# A minibinder against an avian superoxide dismutase, swap by swap

The starting design is a 94-residue minibinder that rests two strands, a helix and nearby loops against a mostly helical surface. That surface belongs to the target, a protein from birds (Neognathae) annotated as superoxide dismutase. None of these binders has been made or tested, so all structures and binding effects are predictions.

Target sequence: MEKVQGEMEIERWERSEEISEAEKKVIQETWSRVYANCEDVGVSILIRLFVNFPSAKQYFSQFKHMEDPLEMERSLQLRKHAQRVMGAINSVVENLDDPEKVSSVLALVGKAHALKHKVEPIYFKKLTGVMLEVIAEAYGNDFTPEAHGAWTKMRTLIYTHVTAAYKEAGWVSYPSATL

Starting binder sequence: GPEIYPVNENGVTYIVREKNQIDENGEEMDLVHVFYKDDDGKEKIVIIKIYYDKDKIRLEIEDEEDKIYLIMKRDGGETLTPKDFVLLVKVARI

This is the structural model for those sequences.
Amino acid sequence: MEKVQGEMEIERWERSEEISEAEKKVIQETWSRVYANCEDVGVSILIRLFVNFPSAKQYFSQFKHMEDPLEMERSLQLRKHAQRVMGAINSVVENLDDPEKVSSVLALVGKAHALKHKVEPIYFKKLTGVMLEVIAEAYGNDFTPEAHGAWTKMRTLIYTHVTAAYKEAGWVSYPSATL
Amino acid sequence: GPEIYPVNENGVTYIVREKNQIDENGEEMDLVHVFYKDDDGKEKIVIIKIYYDKDKIRLEIEDEEDKIYLIMKRDGGETLTPKDFVLLVKVARI
């Protein structure tokens, strides 16, 4: 099978930004407490995303007219979507020791959003940025520089795999050479 | 015969796996139907076709609207499990 441009980017990332075994343990440890409260944490992430980046709501017909965070918080559909988002992140965290499974999960996420939902890929960067903020706030002073570094690598892993999947799916809005 | 796996997890109700089926092009594959309920409680199906090559697993994942192709590197003859099918459907629903 011939390598495509997206696969070349993932291989370059793996050489220079690899998450160490110690970093994987930190991610797993800090994630486990957050995931124990995944419904509420996931809802907080989505509400903050929509408050800080209202354009993200355009992809959700049921939410795009909601402006009140209390209304958002009580929405069963928003809570169910939050559970799916948290579950997908959890799947990546649980499989950090299996790079092929991580790559497959993130490739499926990326292709589905490029082809089915037609979501601009920048929103993955925005979502994971909000996620990092929420995790850091959950731990306060216990969120070490090592944890912050490890989660930053996690954000890069997610975005690199998703953008590679977008390229493979034929997405043309933002060629990698311009960003 | 068909292998049936009751799951009852994240809306997935059960999975039917049929090994050694022949697709429309004459290729051998495993055919998997994953039954789940969407947010409105309606029954939905994801169809997964699994092609085991020497060094890779080719996946064709299809629902009512789209078909997505994935390739997973294969080491040591691994096969996919019901847990893997639940994972794929969870991710595809986002």

Target L108 lies at the centre of the interface, surrounded by binder I61 on strand 6, I68 and L70 on strand 7, and L88 and V91 on the helix. The binder's last residue, I94, lies against target R84, A88 and H113. Around these contacts, binder D39, D63 and D84 form salt bridges with target R84, K116 and K101, respectively.

Each candidate carries one or more swaps in the binder and is compared with the parent, the best design so far.

## The chain end and the charged rim

With D75K+I94V, binding is predicted to improve, and this candidate becomes the parent. In a binder loop, D75 has no lasting contact with the target, whereas K75 forms a salt bridge with target D98. At the chain end, the smaller V94 keeps target R84 and H113, trades A88 for V85, and loses a backbone hydrogen bond to H117. Binder R93 gains one to target R84. Either the new charge pair or the reseated chain end could explain the gain.

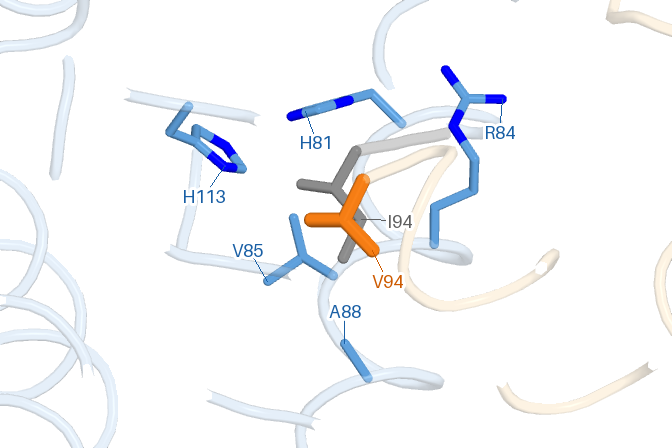
The I94V swap beside target H81, R84, V85, A88 and H113, with the old side chain gray, the new one orange and target residues blue. Here and below, any dashes link polar atoms that lie close in one sampled model; the description keeps to bonds found in a majority of the models.

Under K73H, modelled binding is essentially unaffected, and the parent stays. On strand 7, binder K73 lies against target E100 without forming a salt bridge. Histidine keeps that contact and adds a backbone hydrogen bond, to no evident benefit.

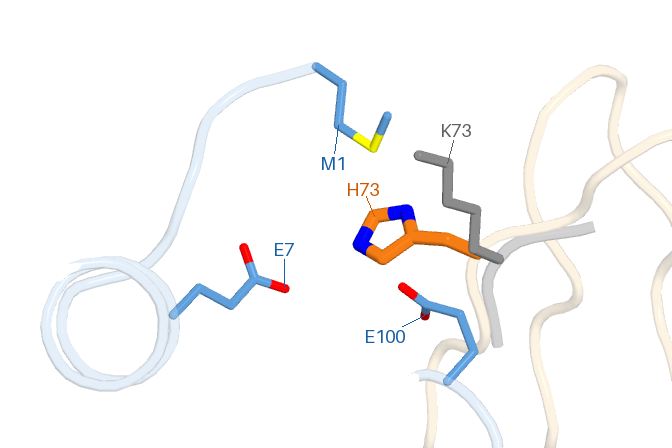
The K73H swap with target M1, E7 and E100.

Predicted binding after K73I+D84F is worse than the parent's. Isoleucine still touches target E100, while phenylalanine on the binder helix replaces the salt bridge to target K101 with simple packing. Losing that charge pair is a plausible cause, though the two swaps are not separated here.

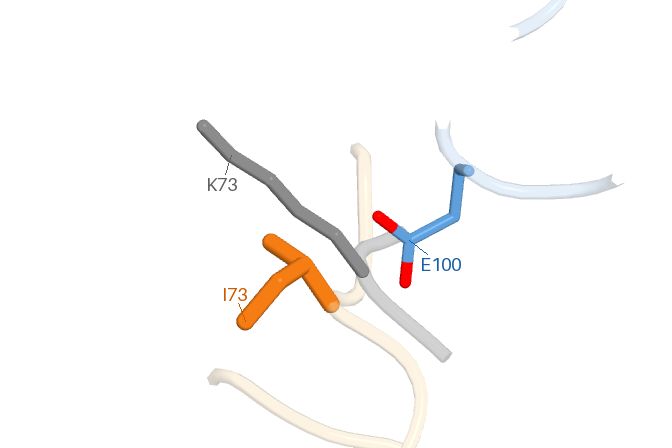
The K73I swap beside target E100.

## The central patch and its flanking loops

If I61R+L87Y is made, binding is expected to be far poorer. In the parent, binder I61 touches target L108, and binder L87 touches target K101 and V105. The candidate cannot be placed reliably on the target, so its contacts are unknown. A charge beside the nonpolar centre, a bulky ring on the helix, or both may be responsible.

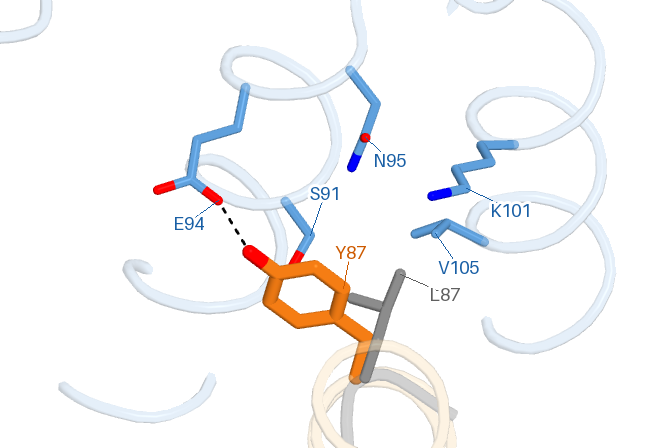
The L87Y swap with target S91, E94, N95, K101 and V105.

Under L70D, computed binding is much worse. Leucine on strand 7 covers target A107, L108 and K111, whereas aspartate makes only a backbone hydrogen bond to K111. The neighbouring contacts shift too: binder I68 leaves target L108 and K111, and binder D66 leaves target K116. New packing by binder Y69 and I71 does not compensate. A carboxylate is costly to take out of water, which probably makes it a poor partner for this nonpolar patch.

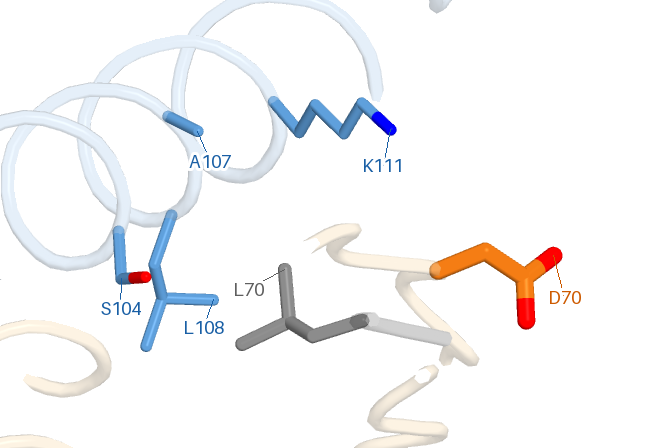
The L70D swap with target S104, A107, L108 and K111.

After D39W, predicted binding falls far below the parent's. The binder's loop aspartate lies against target K80, makes a backbone hydrogen bond to it, and pairs with target R84. Tryptophan keeps only the packing against K80, while binder K75 picks up a contact with target E100. The two basic target residues beside this loop appear to favor a small acid over a large ring.

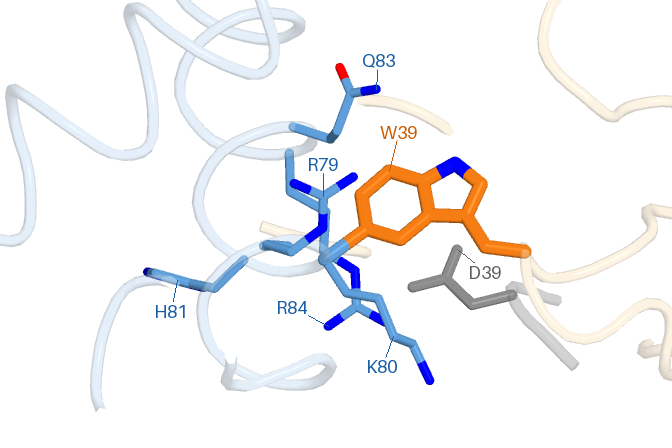
The D39W swap with target R79, K80, H81, Q83 and R84, the old binder laid onto the new pose.

With D66A, binding is expected to be better, and the swap is carried forward. Alanine on strand 7 touches target K116, as the aspartate does in the parent. Elsewhere, binder E65 reaches target K116, and binder K90 meets target G87 and hydrogen-bonds to its backbone. Binder L70 loses contact with target L108, and binder L87 with target K101. The aspartate has no salt bridge to give up, so removing it from an acidic stretch of the binder may let its neighbours settle more favorably.

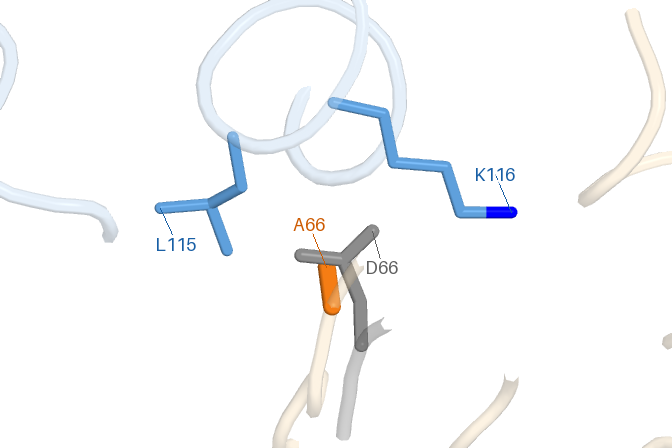
The D66A swap beside target L115 and K116.

## The helix, its tail and the neighbouring strand

Under A92L, modelled binding improves, giving a new parent. At this helix position, both residues touch target L108 and make a backbone hydrogen bond to target K116. Binder E65 also gains a salt bridge to that lysine. Leucine may fill the space more fully, but its unchanged partners do not themselves explain the gain.

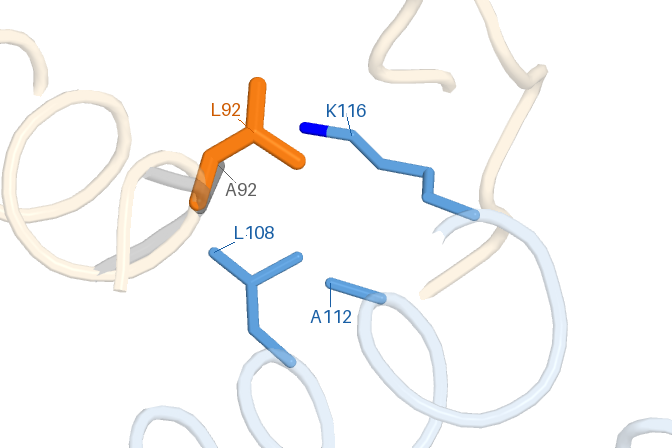
The A92L swap with target L108, A112 and K116.

Binding after V94H is predicted to be far weaker than the parent's. Histidine at the chain end keeps target V85 and H113 but loses R84, and binder R93 loses its backbone hydrogen bond to that arginine. Binder D63 also stops packing against target K116, although binder K75 regains its salt bridge with target D98. Since the site accommodates isoleucine and valine, a broader, more polar ring probably unseats the tail.

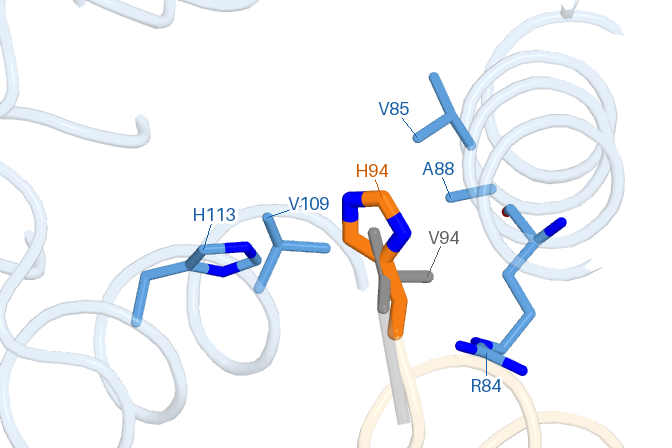
The V94H swap with target R84, V85, A88, V109 and H113.

If E65Q+I68K is made, predicted binding is far poorer. In the parent, binder E65 pairs with target K116 from a loop, and binder I68 lies across target L108, K111 and A112. No dependable bound arrangement emerges for the candidate. Together the swaps remove an acid and put a positive charge near both the target's lysines and its nonpolar centre, and either change could hurt.

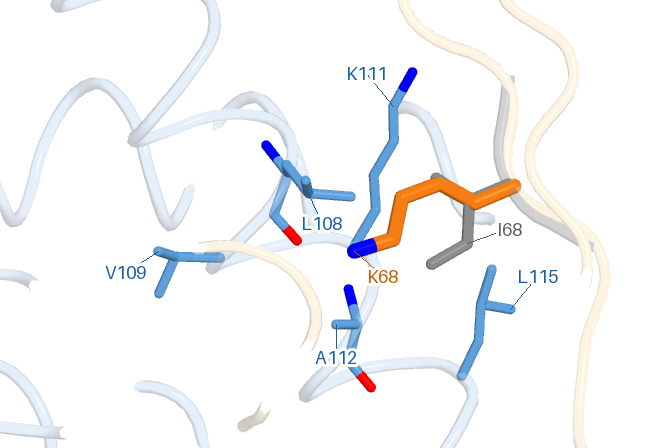
The I68K swap with target L108, V109, K111, A112 and L115, the variant laid onto the parent's pose.

Under K90M+V91L, computed binding is better, and both helix swaps pass into the parent. Methionine gives up the lysine's hydrogen bonds to target G87 and S91, but stays against G87 and adds R84. Leucine keeps the valine's contacts with target V105, L108 and V109 and extends to A88. Binder V94 gains a backbone hydrogen bond to target H81, and binder L92 shifts its packing from target L108 to K116. Wider nonpolar coverage seems to outweigh the lost hydrogen bonds, though neither swap can be credited alone.

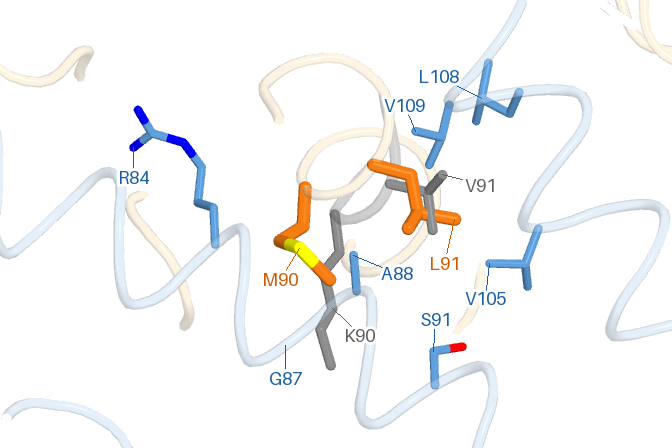
The K90M+V91L swaps with target R84, G87, A88, S91, V105, L108 and V109.

Modelled binding after K73E+L91M is worse than the parent's. Glutamate brings a negative charge close to target E100. Methionine touches the same target residues as leucine, while binder L87 gains target V105 and binder L92 stops packing against target K116. Charge repulsion could explain the decline, as could the cost of holding a more flexible side chain in place.

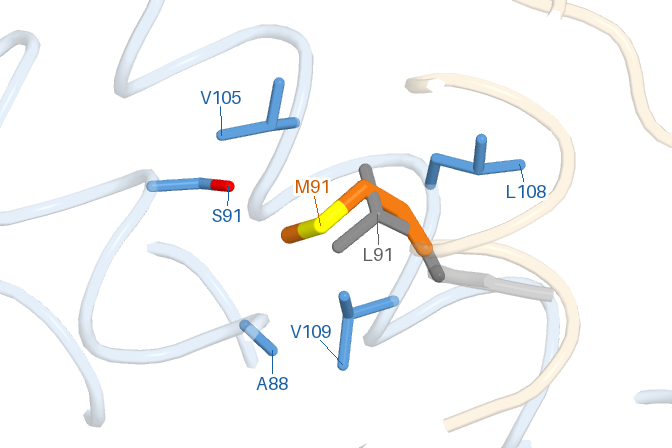
The L91M swap with target A88, S91, V105, L108 and V109.

With L88I, binding is expected to be comparable, so the parent is kept. Both side chains reach target L108 from the helix, suggesting that either branching pattern serves here. Binder L92 loses its packing against target K116 at no apparent cost.

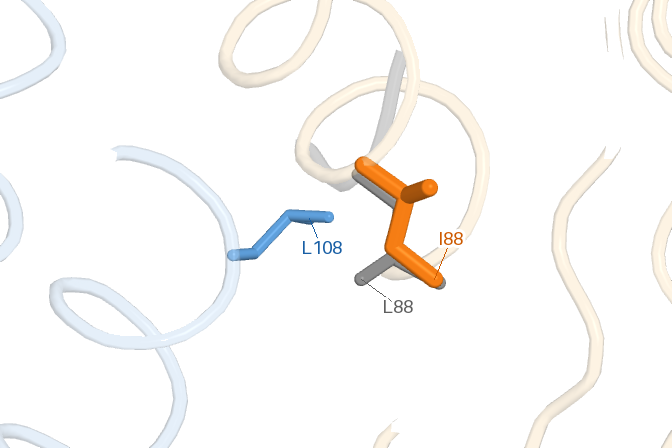
The L88I swap beside target L108.

## The edges of the interface

Under D39S+A66L, predicted binding is worse. Serine touches target Q77 but gives up the aspartate's interactions with target K80 and R84. Leucine at binder position 66 adds target L115 to its contact with K116, while binder L92 loses both its packing and its backbone hydrogen bond to that lysine. The missing salt bridge echoes D39W, but crowding by the new leucine may also contribute.

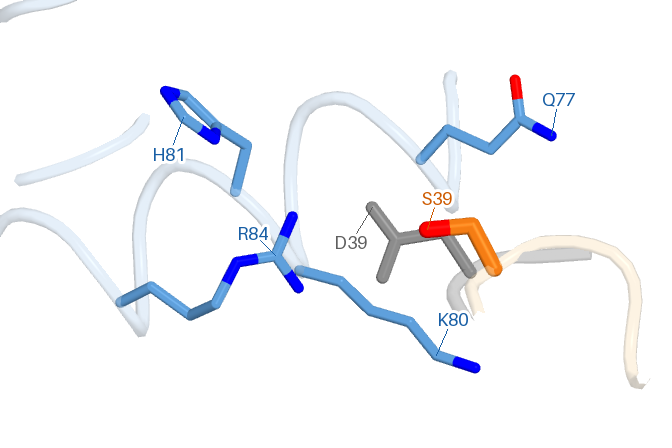
The D39S swap with target Q77, K80, H81 and R84.

Computed binding after K73A is on par with that of the parent, which stays. Even alanine maintains the contact with target E100, so the lysine's length and charge seem to add little.

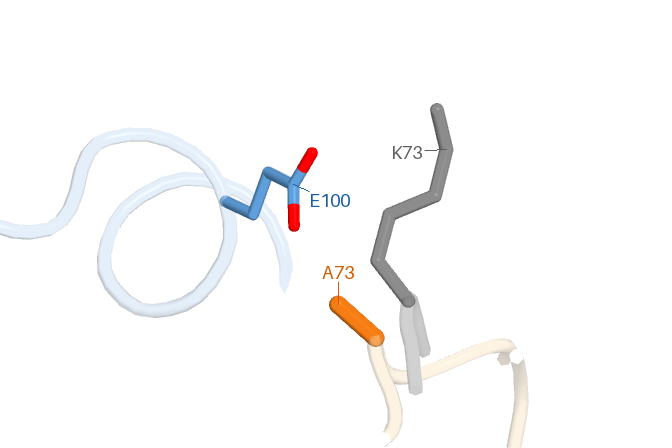
The K73A swap beside target E100.

If K73R is made, binding is expected to be about the same, and the swap is not kept. Arginine preserves the contact with target E100 and adds a salt bridge. At the rim, water competes for both charges, which may be why the pair brings no clear gain.

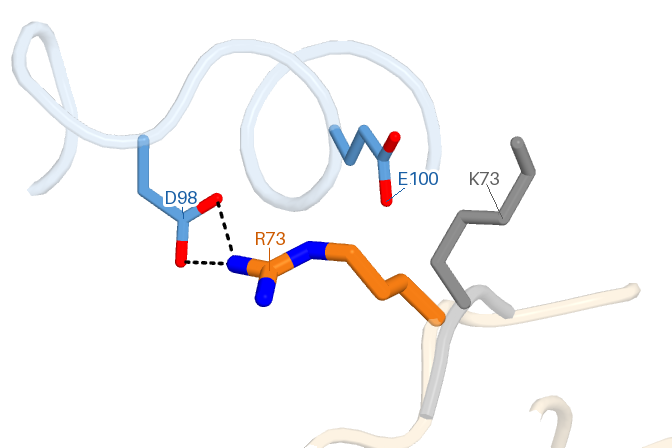
The K73R swap with target D98 and E100.

Under V16I+K73L, modelled binding is largely unchanged, and the parent stands. Binder position 16, on strand 2, makes no persistent target contact as either valine or isoleucine. Leucine rests against target E100 as lysine does, and binder L92 loses its packing against target K116.

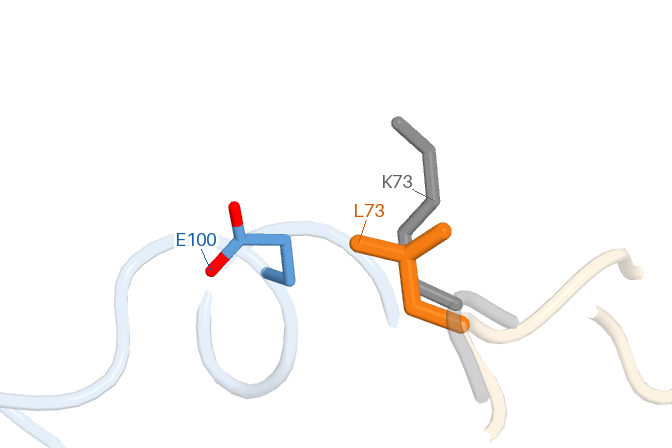
The K73L swap beside target E100.

## The whole interface

The best design overall is the K90M+V91L candidate, which differs from the start by D66A+D75K+K90M+V91L+A92L+I94V. It is predicted to bind far better than the starting design, and its interface is modelled with confidence.

Final binder sequence: GPEIYPVNENGVTYIVREKNQIDENGEEMDLVHVFYKDDDGKEKIVIIKIYYDKDKIRLEIEDEEAKIYLIMKRKGGETLTPKDFVLLVMLLRV

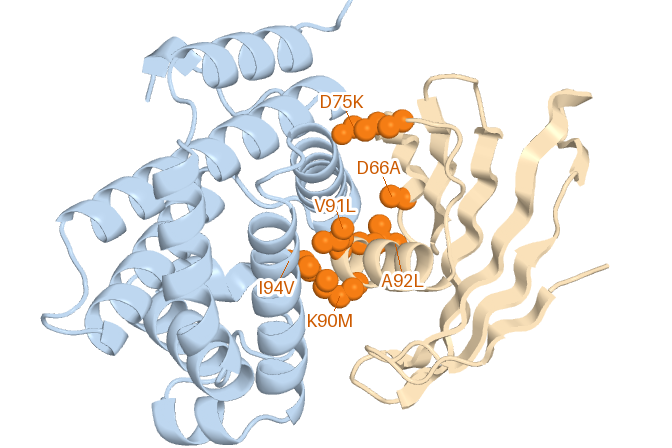
The final complex, with the target pale blue, the binder pale orange and the side chains that differ from the start as orange spheres.

The predictions favor a nonpolar centre over target L108 and its neighbours, supplied by binder I61, I68, L70, L91 and either leucine or isoleucine at 88. They also favor alanine at binder position 66 and leucine at 92, each supported by a single swap. Binder M90 and a compact V94 extend the nonpolar surface toward target R84, although these, like binder L91, are favored only as parts of paired swaps.

Around that centre, the favored design matches the target's charges: binder D39 meets target R84, binder D63 and E65 meet target K116, and binder K75 meets target D98 and E100. Binder position 73 accepts varied side chains, though an acid there is suspect. The clearest things to avoid are an acid at binder position 70, histidine at 94 and a bulky ring in place of D39. Paired swaps also caution against positive charges at binder positions 61 and 68, and against aromatic rings at 84 and 87.